# Nanobody variants against Limosilactobacillus reuteri CbiT

Target sequence: MRDDEFLRNKVPMTKSEVRAISIDKLELNDKNTFLDIGAGTGSISIQAAREFPNLNVTAIEMNNAGIDIIKQNINKFNLHNINLIKGIAPQDIPNQKYDAIFVGGSGAQLDGIVKFASTHLNVNGTIVLNFILFENAMQVEKLLTSAGFKEIEMVEVGVLRWHQLGKGHFFKPNNPTIIVNAKK

Starting nanobody (VHH): QVQLQESGGGLVQPGGSLRLSCAASGFTISNSIMSWVRQAPGEGREWVSVINVKSGITLYVDSVKGRFTIARDNVKNTLYLLMDSLKSDDTAVYYCAKIQDSDGDDDVFYWGQGTQVTVSS

The target was the CbiT subunit of precorrin-6Y C5,15-methyltransferase (decarboxylating), possibly a single domain of it. Residues are numbered sequentially along each chain, without an antibody numbering scheme.

The site on the target included strands carrying Leu160, Arg161, Leu165 and Gly168 through Pro173. Loops contributed Arg8 through Lys10, Pro12 through Lys15, Ile132, Leu133, Gly166, Lys167 and Asn174 through Pro176.

However plausible they seem, all structures and binding effects here were computed, not measured. Each round modified the best design so far, initially the starting nanobody, which could not be placed reliably on the target.

## Round 1: Asn52→Trp and Asp103→Ile

Compared with the starting design, Asn52→Trp in CDR2 plus Asp103→Ile in CDR3 was predicted to bind worse. Both mutations traded a small polar side chain for a hydrophobic one. Neither design had a dependable pose, and the loss could not be assigned to either mutation. The pair was dropped.

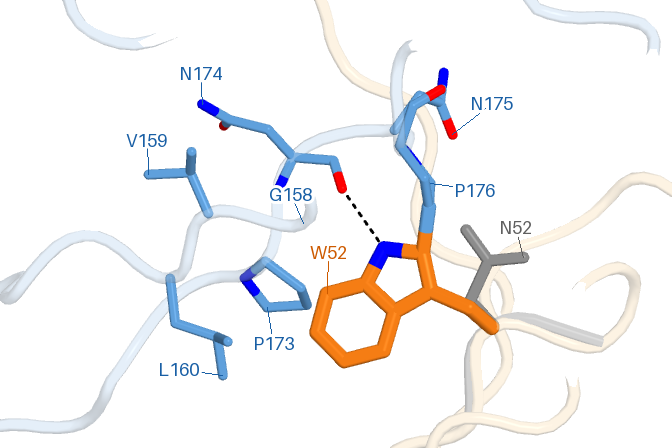
Asn52→Trp near target Leu160 and Pro173 through Pro176, with the old binder laid onto the new pose (old side chain gray, new one orange, target residues blue). These views use one predicted model apiece and draw its polar contacts as dashes; the text counts only contacts that most of the models share.

## Round 2: Ile57→Asn

Ile57→Asn is worth a look because it impaired predicted binding. An amide in place of this CDR2 hydrocarbon may have removed useful nonpolar surface, although there were no trustworthy contacts to confirm it. Ile57 stayed.

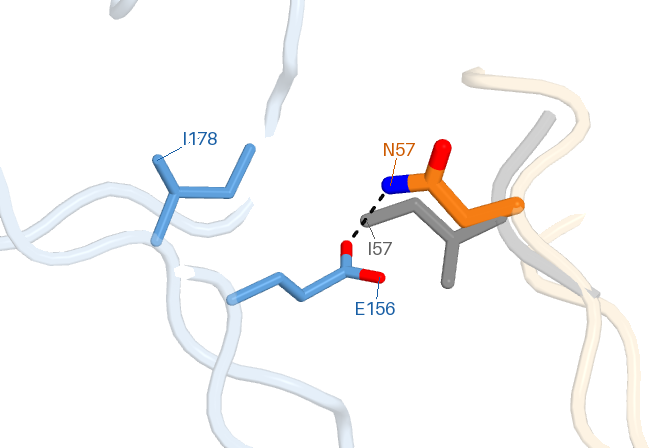
Ile57→Asn near target Glu156 and Ile178, with the old binder laid onto the new pose.

## Round 3: Lys54→Tyr

Once Lys54→Tyr was made, the predicted interaction remained about as it was in the best design so far. This CDR2 position lost a positive charge and gained an aromatic ring, but the nanobody's placement was still uncertain. The mutation was not carried forward.

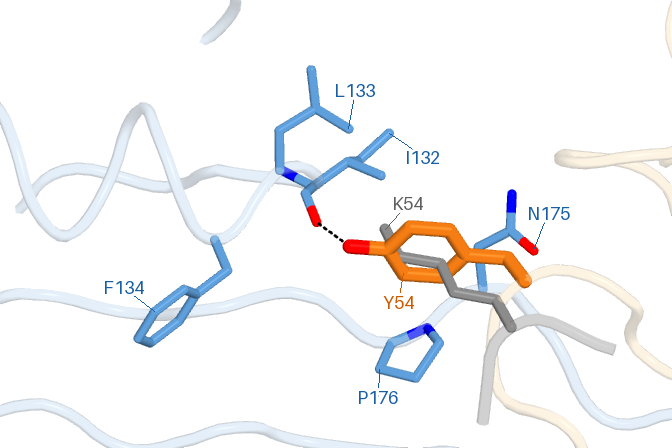
Lys54→Tyr beside target Ile132, Leu133, Phe134, Asn175 and Pro176.

## Round 4: Leu59→Tyr

Leu59→Tyr came out worse in predicted binding than the best design so far. Tyrosine is longer, flatter and more polar than leucine, and may have fitted this CDR2 position poorly. The pose was too uncertain to say more, and Leu59 was retained.

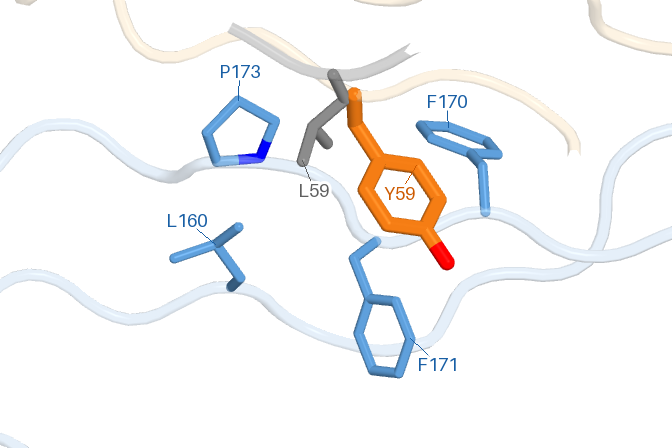
Leu59→Tyr beside target Leu160, Phe170, Phe171 and Pro173.

## Round 5: Asp101→His

Asp101→His deserves a note because it weakened modelled binding. It replaced a CDR3 carboxylate with a larger, mostly neutral ring. Losing negative charge could matter at a site rich in lysine and arginine, but no reliable structure supported that inference. The starting design remained ahead.

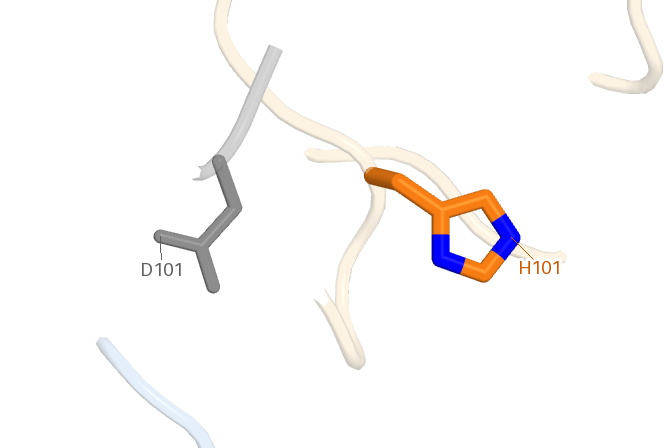
Asp101→His, with the old binder laid onto the new pose and no target residue near enough to draw.

## Round 6: Asp103→Phe and Asp107→Tyr

With Asp103→Phe and Asp107→Tyr in place, the computed interaction was undermined. CDR3 became bulkier and less acidic as both aspartates gave way to aromatic rings. Their separate effects were unknown, no settled pose explained the result, and neither was kept.

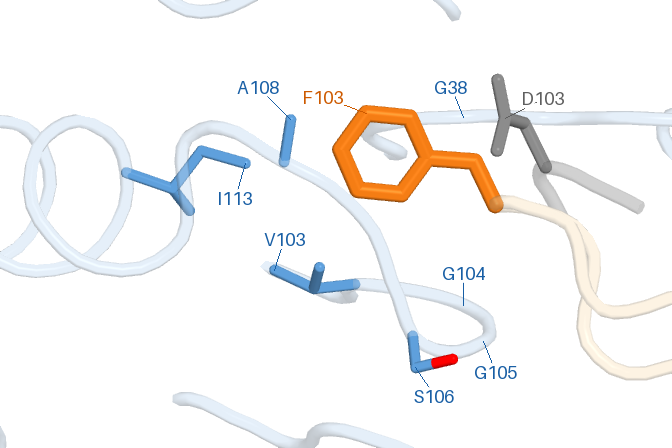
Asp103→Phe near target Gly38, Val103 through Ser106 and Ile113, with the old binder laid onto the new pose.

## Round 7: Ile99→Met

Against the best design so far, Ile99→Met was predicted to be worse. This CDR3 position stayed hydrophobic but exchanged a branched side chain for a longer, flexible one. Shape may therefore have mattered, though the contacts were unresolved. The mutation was set aside.

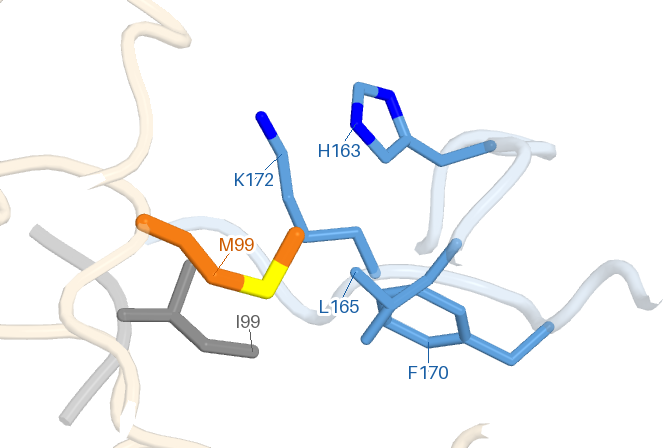
Ile99→Met beside target His163, Leu165, Phe170 and Lys172.

## Round 8: Ile33→Ser and Asp103→Ile

Ile33→Ser with Asp103→Ile merits attention because the pair reduced predicted binding. CDR1 lost hydrophobic bulk and CDR3 lost a charge, again without a credible pose, and the pair was dropped. Every variant replacing binder Asp103 had fared worse, but each carried a second mutation that could have been responsible.

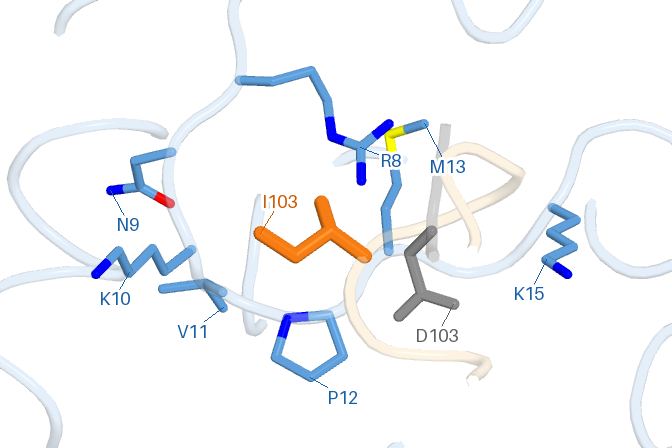
Asp103→Ile beside target Arg8 through Met13 and Lys15.

## Round 9: Ile33→Leu

After Ile33→Leu, the modelled interaction was weaker. The two side chains are isomers, so the result hinted that the position of the branch mattered at this spot in CDR1. No dependable contacts showed why, and the starting nanobody remained the best design so far.

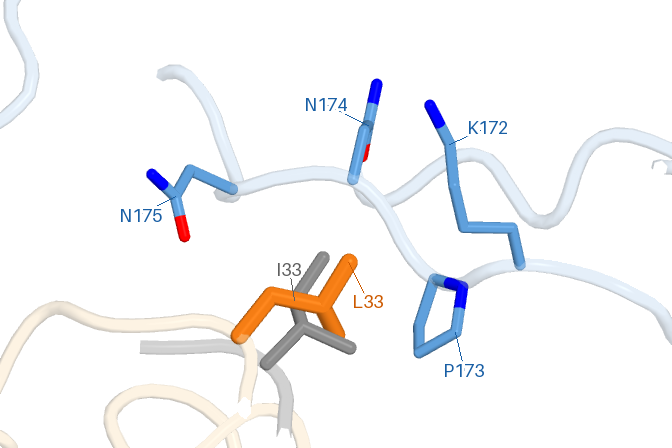
Ile33→Leu beside target Lys172 through Asn175.

## Round 10: Ser102→Asp

Set against the best design so far, Ser102→Asp was predicted to bind far better. The nanobody now took a well-defined pose, in which the new CDR3 aspartate only grazed target Pro12 and Lys15.

Such light contact did not explain so large a gain. Plausibly, extra negative charge near target Lys15 and its basic neighbours helped to orient the acidic loop. The mutation was carried forward.

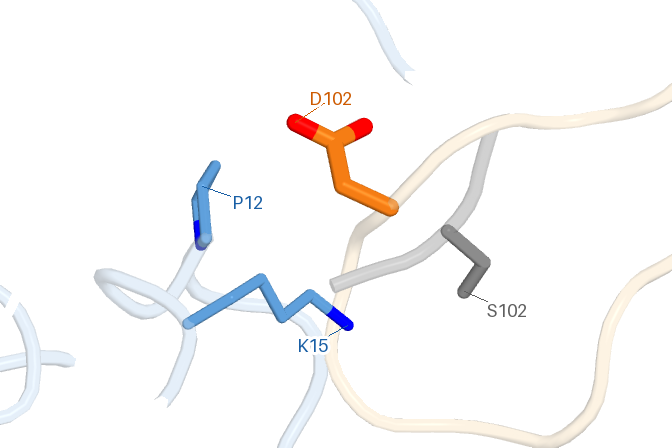
Ser102→Asp beside target Pro12 and Lys15.

## Round 11: Gly104→Asp

Gly104→Asp is of interest because it left predicted binding about level. The CDR3 glycine had brushed target Arg8 and Asn9, whereas the aspartate brushed only Arg8. Binder Asp103 also gained a hydrogen bond from its backbone to that arginine. The added charge formed no salt bridge, which may be why it made little difference, and the variant was not adopted.

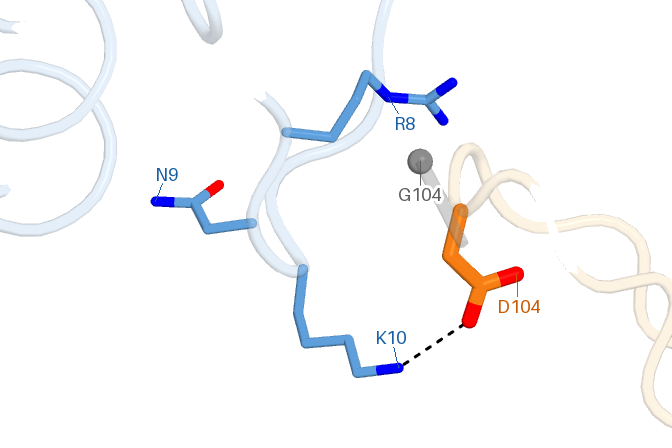
Gly104→Asp beside target Arg8, Asn9 and Lys10.

## Round 12: Asn52→Ile and Phe109→Val

Once Asn52→Ile and Phe109→Val were made, the predicted interaction was severely undermined, and the pose became unreliable. In CDR2, Asn52 had rested on target Pro173 and hydrogen-bonded to its backbone and to target Asn175. In CDR3, Phe109 had lain against target His163 and Leu165.

An isoleucine side chain cannot make those hydrogen bonds, and valine offers less surface than phenylalanine. This round alone could not separate the two effects. The variant was discarded.

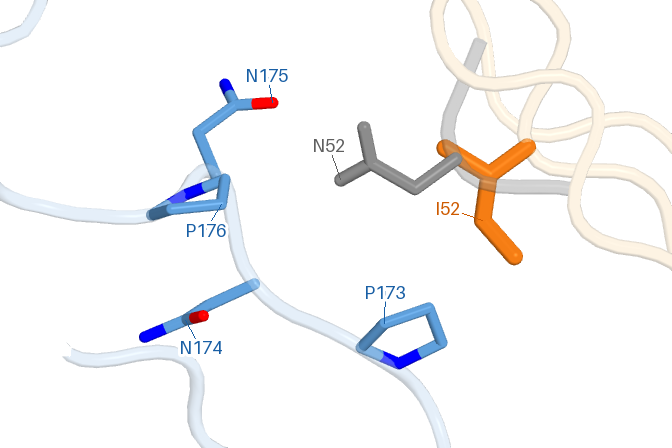
Asn52→Ile beside target Pro173 through Pro176.

## Round 13: Gly56→Asp

Gly56→Asp was computed to bind far worse than the best design so far. This CDR2 glycine had made no lasting contact with the target, yet the variant lost its defined pose, so contacts did not account for the result. The turn may need backbone angles that glycine adopts most easily, or may tolerate a charge poorly. Gly56 stayed.

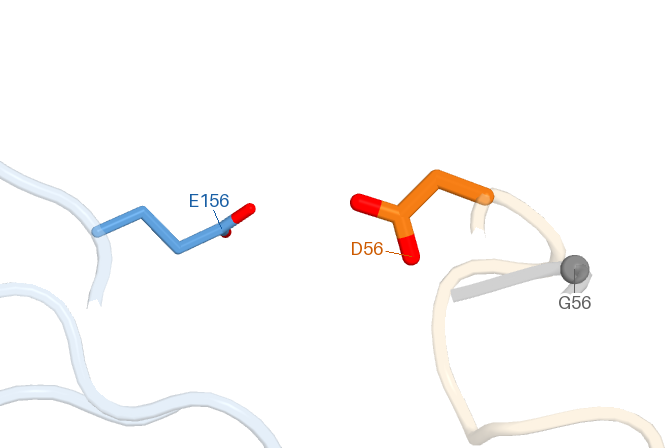
Gly56→Asp near target Glu156.

## Round 14: Val50→Leu and Leu59→Trp

Val50→Leu with Leu59→Trp is worth examining because it sharply impaired predicted binding. In CDR2, Val50 had sat against target Phe170 and Pro173, and Leu59 against target Leu160, Phe171 and Pro173. With both enlarged, no convincing pose remained. Crowding of this nonpolar patch was a reasonable inference, though neither mutation was isolated. Both were dropped.

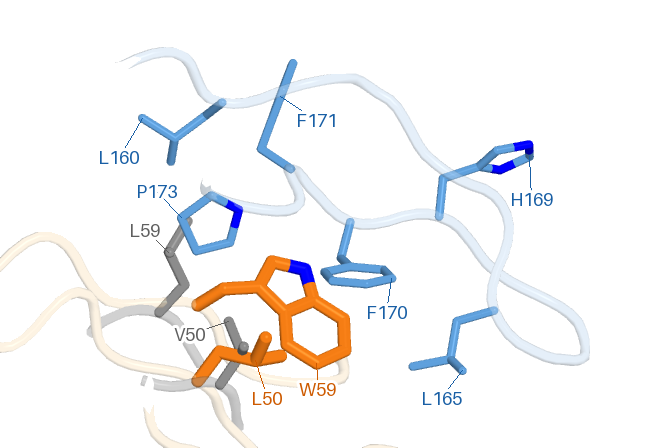
Val50→Leu and Leu59→Trp beside target Leu160, Leu165, His169 through Phe171 and Pro173.

## Round 15: Leu59→Phe

With Leu59→Phe made, the modelled interaction was greatly weakened. Leucine's fit against target Leu160, Phe171 and Pro173 gave way to an uncertain placement, and the mutation was not kept. Tyrosine and phenylalanine had now each lost alone here, and tryptophan in a pair, suggesting that the patch suited a compact aliphatic side chain better than a rigid ring.

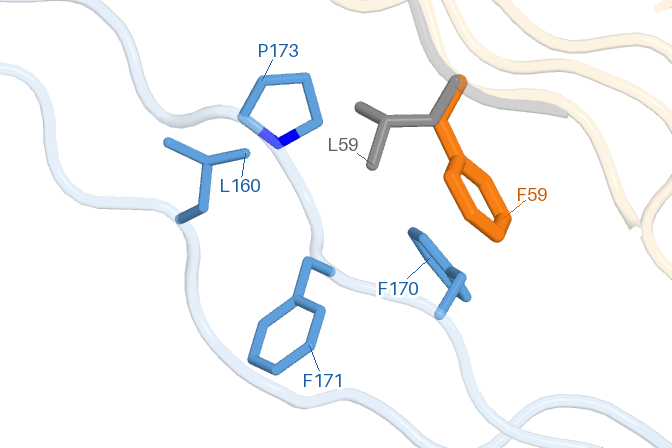
Leu59→Phe beside target Leu160, Phe170, Phe171 and Pro173, with the variant laid onto the earlier design's pose.

## Round 16: Phe109→Val

Phe109→Val deserves a look because it greatly improved predicted binding. The smaller CDR3 side chain kept the contact with target Leu165 and gave up target His163. Elsewhere, the backbone of binder Asn31 gained a hydrogen bond to target Asn175, binder Trp47 met target Gly168, and binder Leu59 gained target Phe170 while leaving Leu160. Binder Ile33 lost touch with target Pro173, and binder Asp101 lost a hydrogen bond to target Asn175.

These scattered changes suggested that removing the ring let the nanobody reseat. The mutation was carried forward. Its result also pointed to Asn52→Ile as the damaging change in round 12.

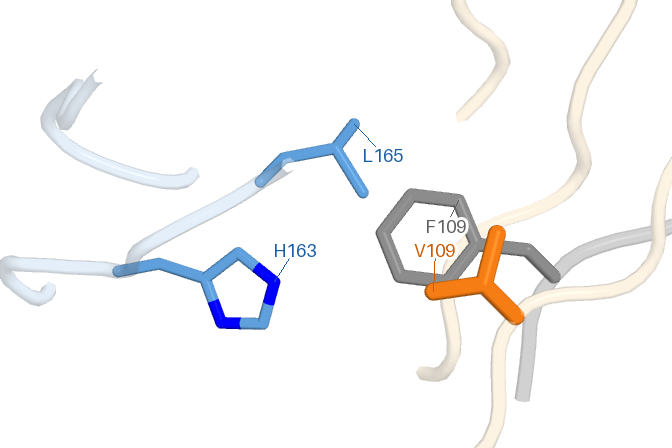
Phe109→Val beside target His163 and Leu165.

## Round 17: Ile99→Leu and Gly104→Asp

Once Ile99→Leu and Gly104→Asp were made in CDR3, the predicted interaction was strengthened. Binder Ile99 had contacted only target Leu165, while leucine also reached target Phe170 and Lys172. Binder position 104 hydrogen-bonded through its backbone to target Arg8 both before and after. Nearby, binder Asp103 settled against target Met13 and Lys15, and binder Asp105 against target Asn9.

Leucine's broader packing was a plausible cause, since Gly104→Asp had been neutral in round 11. That comparison used an earlier design, however, so the gain belonged to the pair. Both were kept.

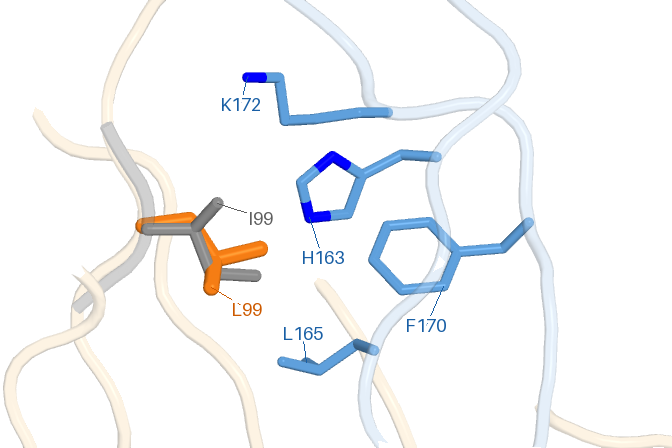
Ile99→Leu beside target His163, Leu165, Phe170 and Lys172.

## The resulting design

Best sequence overall: QVQLQESGGGLVQPGGSLRLSCAASGFTISNSIMSWVRQAPGEGREWVSVINVKSGITLYVDSVKGRFTIARDNVKNTLYLLMDSLKSDDTAVYYCAKLQDDDDDDDVVYWGQGTQVTVSS

This design carried Ile99→Leu, Ser102→Asp, Gly104→Asp and Phe109→Val, all in CDR3. It was predicted to bind far better than the starting nanobody, and its interface was modelled with confidence.

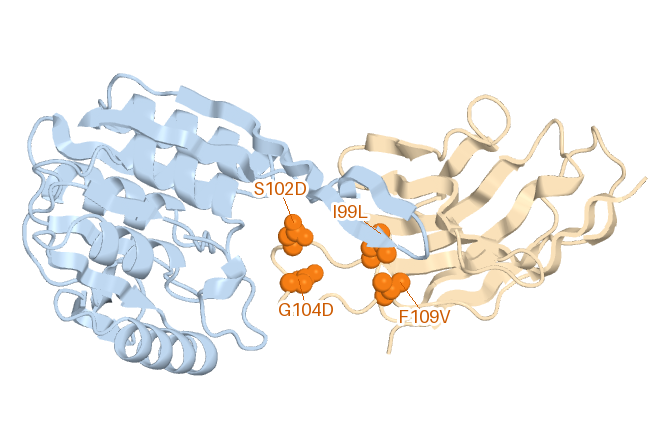
The final complex, with the target pale blue, the binder pale orange and the side chains that differ from the start as orange spheres.

## What the predictions favored

The predictions favored an acidic CDR3 facing the target's basic residues. In the final model, binder Asp101 and Asp103 formed salt bridges with target Lys15, and binder Asp106 with target Lys10. Binder Asp102, only lightly engaged at first, now paired with target Arg161 and Lys172. Placement seemed to matter, because an aspartate added alone at binder position 104 changed little.

The target's nonpolar patch favored modest aliphatic side chains. Binder Leu99 and Val109 met target Leu165, alongside framework Val37, Trp47 and Trp111, while binder Val50, Ile57 and Leu59 together covered target Phe170 and Pro173. Polar contacts bordered this patch: binder Asn52 hydrogen-bonded to target Pro173 through Asn175, and framework Glu43 and Arg45 held target Lys167.

On the binder, the predictions argued against aromatic rings at 59, phenylalanine at 109, methionine at 99 and hydrophobic replacements for Asn52. They favored keeping Ile33, Gly56, Ile57 and Asp101, and less certainly Val50 and Asp103, which were changed only in pairs.